# Side-chain swaps in a minibinder for RuvX

The target is RuvX, a Holliday junction resolvase from Gammaproteobacteria.

Target sequence: MNKAQVVICFDYGTSKIGVCVGETVTGSANLLDVIDNDRFLADSLKIIFLEWRPDLCIVGEPESPSEDFKKGKKSFVNLIKTEFNLPIEYADETLSSQTVPKETSKHLLDSYSAKIIFEGWFNKK

Starting 94-residue minibinder: SKEELKELEEILEEIAQLYKKMRKSINEETVEEFFKLVERIKKFFEDVGIDTEEFKEIAEELKEVEDGEPDADKIKEIAFYLLIILMKLQRKLR

A model of the two together, with the target as the first chain:
């Protein structure tokens, strides 16, 4: 009954988007490079989606986001749905790991947030 | 073929269980299990005649591990990648 799924999880930001790839067989996720939220976003997503071919995308839901953030995230979600034909689920960001491992490179901190989002999503299932 | 799918599903179960062990700790036993499973995966791809970009990526990753000293983080990274690739292959064969 349960199908193994490959999942890409995003920590959306107006400048940068954290990314991780996870799977539902073991519930594990690995960090991917943070991507820039700029005019090349669709190209960046295409590279990621061609490499991993996910079944589902997860996008975090922060508390009290600004209007600009909401607009930008809506456009981001629409891009994934319409250009890549991938389903979207949302995950609550309120329960995040409080500790980032000291070994985490600074350029991957946003992607570590995406991993926390995935872990929260997976554990609520 | 159904027999190929059954073999793939057995390999998937093994790599998933091994990856779960490796997330907790890596030792000589789990490293040996990893390389044995890698050889089973390589033979499976040869037997089914898969010559895809995914197979080439797997071969490159495996060569890096075989040529170097065992690195626990690298081995876990490659095990995760193999799990994903095998999951994608399973979807193609169904």
């Amino acid at each position: 009954m349960n199908k193994a799924q490959v999942v890409i999880c995003f920590d959306y930001g107006t400048s940068k988007i954290g990314v991780c790839v996870g799977e539902t067989v073991t519930g594990s996720a690995n960090l991917l490079d943070v991507i820039d939220n700029d005019r090349f976003l669709a190209d960046s997503l295409k590279i990621i989606f061609l490499e991993w071919r996910p079944d589902l995308c997860i996008v975090g839901e922060p508390e009290s986001p600004s209007e600009d953030f909401k607009k930008g995230k809506k456009s981001f979600v629409n891009l994934i749905k319409t250009e890549f034909n991938l389903p979207i689920e949302y995950a609550d960001e309120t329960l995040s790991s409080q500790t980032v491992p000291k070994e985490t490179s600074k350029h991957l901190l946003d992607s570590y947030s995406a991993k926390i989002i995935f872990e929260g999503w997976f554990n609520k299932k | 073929s159904k027999e190929e799918l059954k073999e793939l599903e057995e390999i998937l179960e093994e790599i998933a269980q091994l990856y779960k062990k490796m997330r907790k700790s890596i030792n000589e036993e789990t490293v040996e299990e990893f390389f044995k499973l890698v050889e089973r995966i390589k033979k499976f791809f040869e037997d089914v005649g898969i010559d895809t970009e995914e197979f080439k990526e797997i071969a490159e990753e495996l060569k890096e591990v075989e040529d170097g000293e065992p690195d626990a983080d690298k081995i876990k990274e490659i095990a995760f990648y193999l799990l994903i690739i095998l999951m994608k292959l399973q979807r193609k064969l169904r």

The site on RuvX spans strands (Val6, Val21 to Glu23, Ser28 to Asn30), helical Glu51 and Trp52, and loop residues including Ala4, Val25, Thr26, Arg53 and Asp55. All structures and binding outcomes here are computed predictions, and none has been measured. Each mutant is built on and compared with the reference, the best design so far.

## A16G, I84L and R91W

Q: Binder Ala16 grazes target Val25 and Thr26, Ile84 rests on target Val6, Glu23 and Trp52, and Arg91 salt-bridges target Asp55. Do these swaps improve binding?

A: No, predicted binding declines. No reliable pose emerges, and no single swap can be blamed.

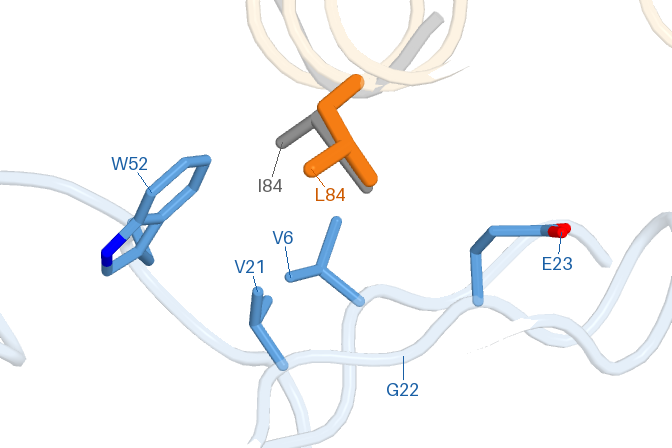
I84L near target Val6, Glu23 and Trp52, with the old side chain gray, the new orange and target residues blue. Throughout, dashed lines are the polar contacts of just the one model drawn; the text counts only contacts that most of the models share.

## K92E

Q: Binder Lys92, on helix 4, has no lasting target contact. How would K92E fare?

A: Likely better than the reference, and it is kept. Glu92 forms a salt bridge with target Arg53, so charge pairing probably explains the gain.

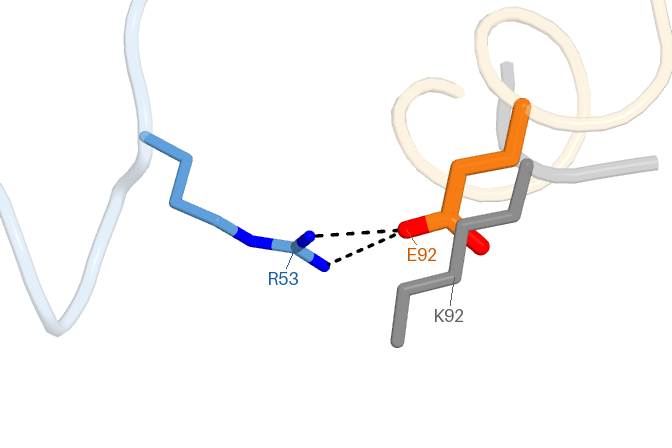
K92E beside target Arg53.

## E54R

Q: Binder Glu54, on helix 3, brushes target Glu51 and Arg53. Would E54R strengthen binding?

A: No, it is predicted to weaken instead. Arg54 hydrogen-bonds to the backbone of target Glu51, but repulsion from nearby target Arg53 may outweigh that.

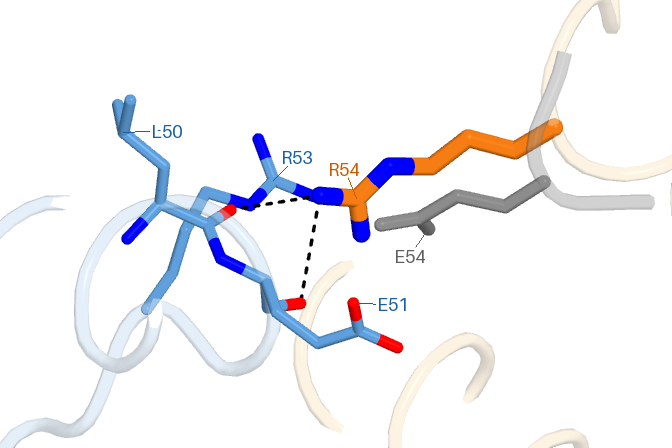
E54R near target Leu50, Glu51 and Arg53.

## E54L, F80R and L83I

Q: Binder Glu54 skims the site, while on helix 4 Phe80 covers target Val21, Glu23 and Asn30, and Leu83 meets target Glu23. Is this mutant a weaker or stronger partner?

A: Far weaker, the prediction suggests, with no dependable pose. Placing a charge in Phe80's partly hydrophobic seat is one plausible cause.

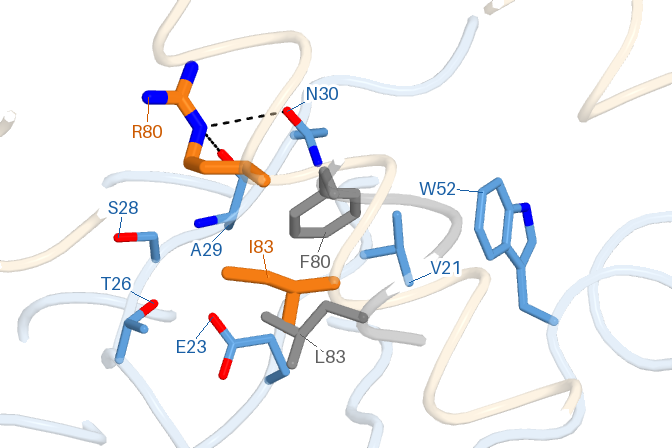
F80R and L83I near target Val21, Glu23 and Asn30.

## F80Q

Q: Does swapping only binder Phe80, which lies across the target's strands, improve binding?

A: No, predicted binding falls sharply and the pose becomes uncertain. Glutamine presumably cannot replace the ring's broad nonpolar face.

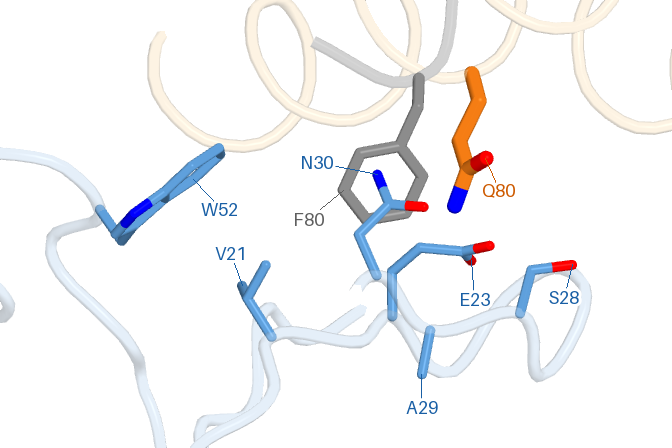
F80Q near target Val21, Glu23 and Asn30.

## Y19Q and Q90E

Q: Binder Tyr19, on helix 1, leans on target Thr26 and Ser28, and binder Gln90 grazes target Ala4. How would this pair of swaps fare?

A: Likely on par with the reference, which stays. Gln19 makes only light contact and Glu90 nothing steady, while binder Phe80 picks up target Ala29. The lost contacts may be minor or compensated.

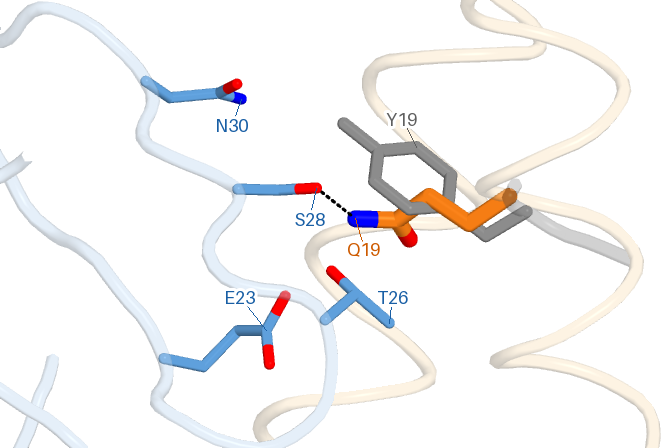
Y19Q near target Thr26 and Ser28.

## A16T

Q: Binder Ala16, on helix 1, just reaches target Val25 and Thr26. Would A16T strengthen binding?

A: No, modelled binding weakens. Thr16 packs against target Val25, so the contacts alone do not explain the loss. Threonine may suit the helix less well than alanine.

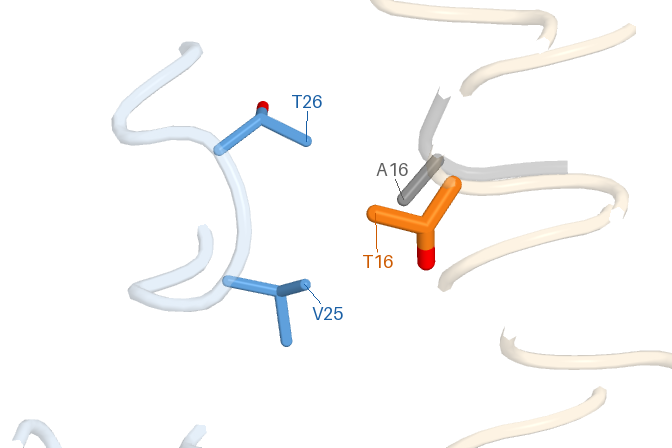
A16T beside target Val25 and Thr26.

## K20Q and F80Y

Q: Binder Lys20 rests on target Thr26, and binder Phe80 on the target's strands. Is this mutant weaker or stronger?

A: Much weaker by prediction, without a trustworthy pose. Tyrosine's hydroxyl may fit poorly against the strands, though K20Q could contribute.

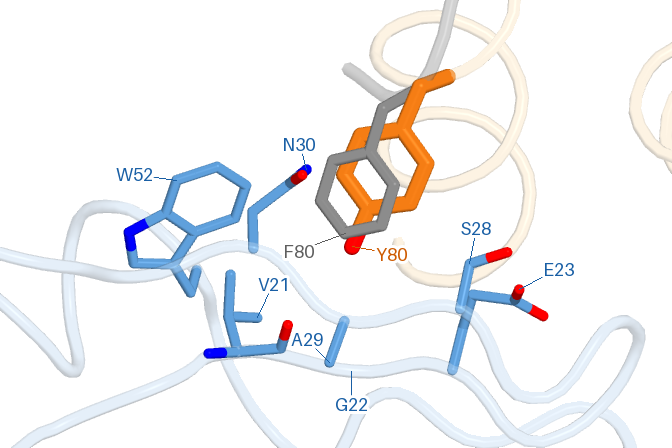
F80Y near target Val21, Glu23 and Asn30.

## L12Q, Q90R and R91G

Q: Binder Leu12 has no steady partner, Gln90 brushes target Ala4, and Arg91 holds target Asp55 and the Arg53 backbone. Do these swaps improve binding?

A: No, computed binding declines. Gln12 only skims target Ala4 and Val25, and neither Arg90 nor Gly91 keeps a contact. Losing the salt bridge is a likely cause.

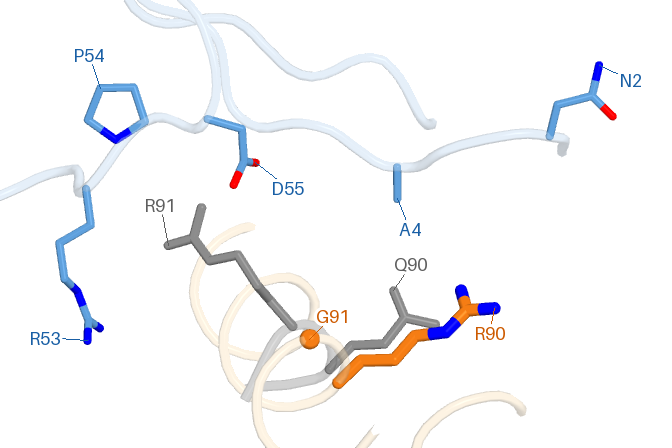
R91G and Q90R near target Ala4, Arg53 and Asp55.

## I84V and K88N

Q: On binder helix 4, Ile84 contacts target Val6, Glu23 and Trp52, while Lys88 hydrogen-bonds to the target's Glu51 backbone and lies against its positive Arg53. How would this mutant fare?

A: Likely better than the reference, and both swaps carry forward. Val84 retains target Val6 and Trp52, Asn88 hydrogen-bonds to the Trp52 backbone, and binder Phe80 gains target Ala29 and Trp52. Less repulsion and closer seating may both help.

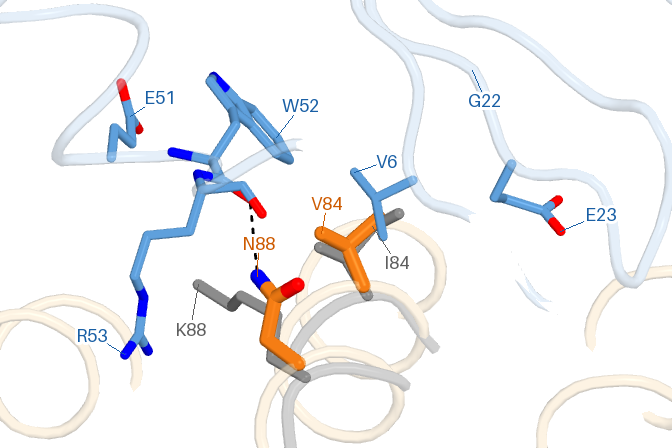
I84V and K88N near target Val6, Trp52 and Arg53.

## K20L

Q: Binder Lys20, on helix 1, lies against target Thr26. Would K20L strengthen binding?

A: No, it is expected to weaken. Leu20 still meets target Thr26, so the contacts leave the decline unexplained.

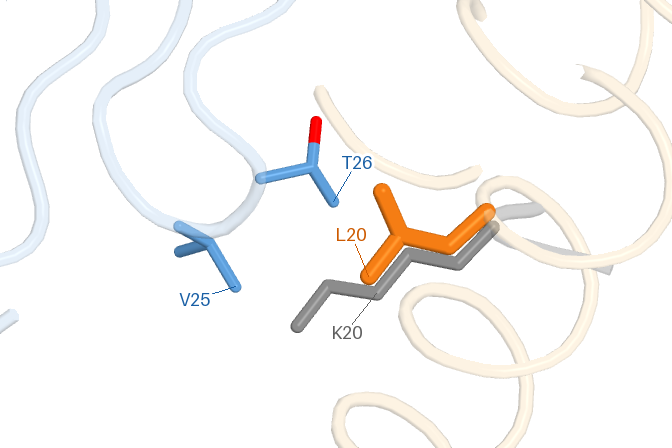
K20L near target Val25 and Thr26.

## L83I

Q: Binder Leu83 sits against target Glu23. Is the L83I mutant a weaker or stronger partner?

A: Stronger, the prediction suggests, and it becomes the reference. Ile83 keeps the same partner, so the reason is unclear, though its branching may fit better.

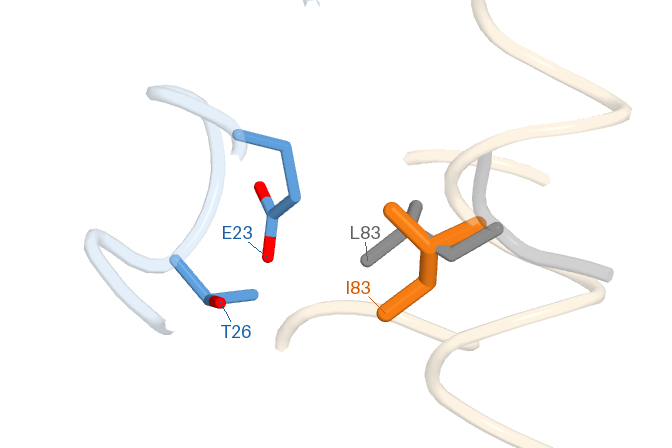
L83I near target Glu23 and Thr26.

## A16V, R23Y and Q90M

Q: Binder Ala16 and Gln90 lightly touch target loops, and binder Arg23 hydrogen-bonds to target Ser28. Do these swaps improve binding?

A: No, predicted binding declines. Val16 presses on target Val25 and Thr26, while Tyr23 and Met90 lack steady contacts. Binder Tyr19 now bonds to target Ser28, but binder Lys20 leaves target Thr26, perhaps because helix 1 shifts.

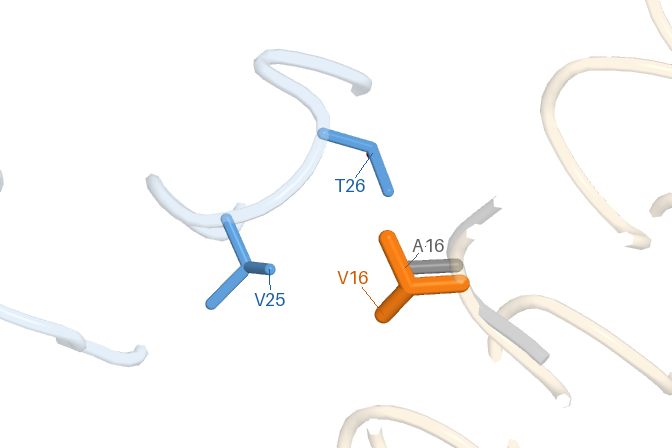
A16V beside target Val25 and Thr26.

## E54R, M87I and R91K

Q: Binder Glu54 grazes target Leu50, Glu51 and Arg53, Met87 nestles among target Ala4, Gln5, Val6, Glu23 and Val25, and Arg91 holds target Asp55 and the Arg53 backbone. How would this mutant fare?

A: Likely better than the reference, and all three swaps are kept. Ile87 preserves the packing, Lys91 keeps the salt bridge to target Asp55, and Arg54 forms one with target Glu51. Since E54R alone fares worse in an earlier design, its effect may depend on its neighbours, or the other swaps may supply the gain.

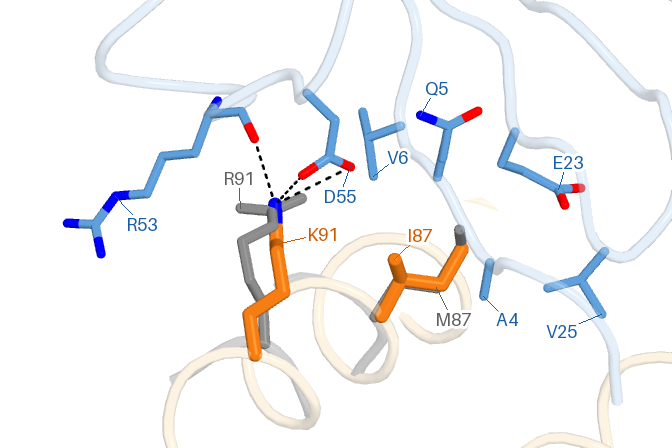
M87I and R91K near target Val6, Val25, Arg53 and Asp55.

## Y81Q

Q: Binder Tyr81, on helix 4, leans on target Trp52. Would Y81Q strengthen binding?

A: No, predicted binding stays about the same, and the reference stands. Gln81 also reaches target Trp52, suggesting that a ring is optional here.

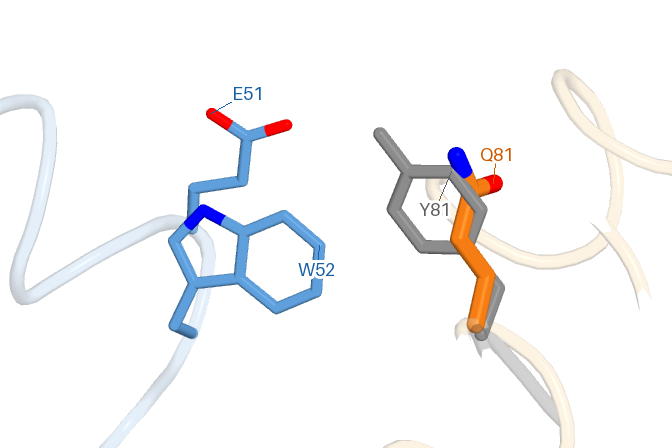
Y81Q near target Glu51 and Trp52.

## R54Y and F80D

Q: Binder Arg54 pairs with target Glu51, and binder Phe80 spans the target's strands and Trp52. Is this mutant weaker or stronger?

A: Far weaker, as modelled. Tyr54 loses the salt bridge. Asp80 hydrogen-bonds to target Ser28 and Asn30 but sits near the negative target Glu23, so repulsion and lost packing probably outweigh the new bonds.

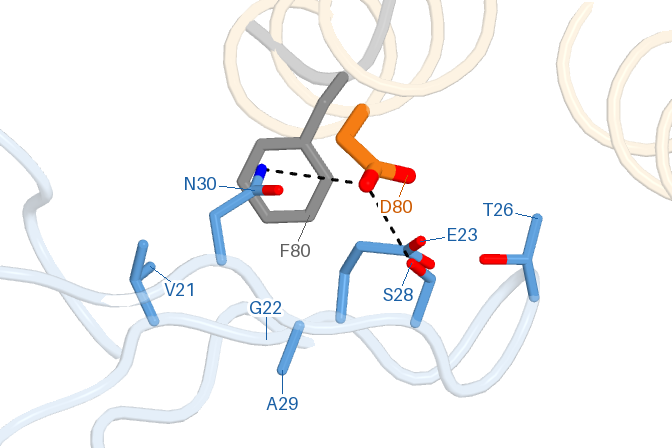
F80D near target Glu23, Ser28 and Asn30.

## The resulting design

The best design carries E54R, L83I, I84V, M87I, K88N, R91K and K92E. It is predicted to bind far better than the start, with a confidently modelled interface.

Final sequence: SKEELKELEEILEEIAQLYKKMRKSINEETVEEFFKLVERIKKFFEDVGIDTERFKEIAEELKEVEDGEPDADKIKEIAFYLIVILINLQKELR

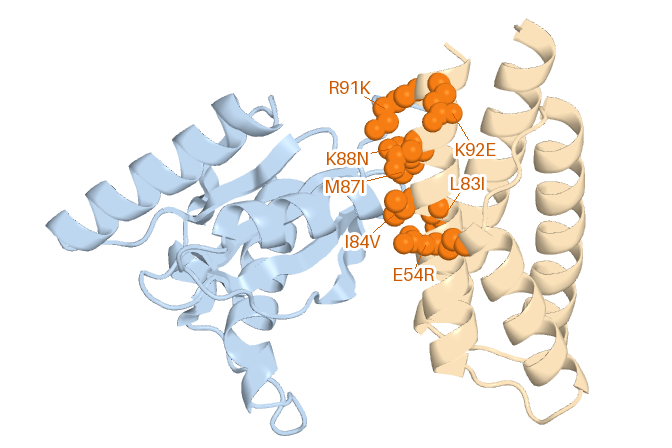
The final complex, with the target pale blue, the binder pale orange and side chains that differ from the start as orange spheres.

## What RuvX wants from a binder

The predictions favor a hydrophobic face on binder helix 4: Phe80 across the target's strands and Trp52, followed by compact, branched Ile83, Val84 and Ile87. Every mutant that replaces Phe80 fares far worse, although only F80Q tests that position alone.

Around this core they favor matched polar partners: binder Glu92 for target Arg53, a positive residue at binder position 91 for target Asp55, and neutral Asn88 for the target's Trp52 backbone. In that setting, binder Arg54 can pair with target Glu51.

On binder helix 1 they favor keeping Ala16, Lys20 and, less certainly, Arg23, while binder positions 19 and 81 appear to tolerate glutamine. They argue against polar or charged replacements for Phe80, unpaired positive charge beside target Arg53, and giving up the salt bridge to target Asp55.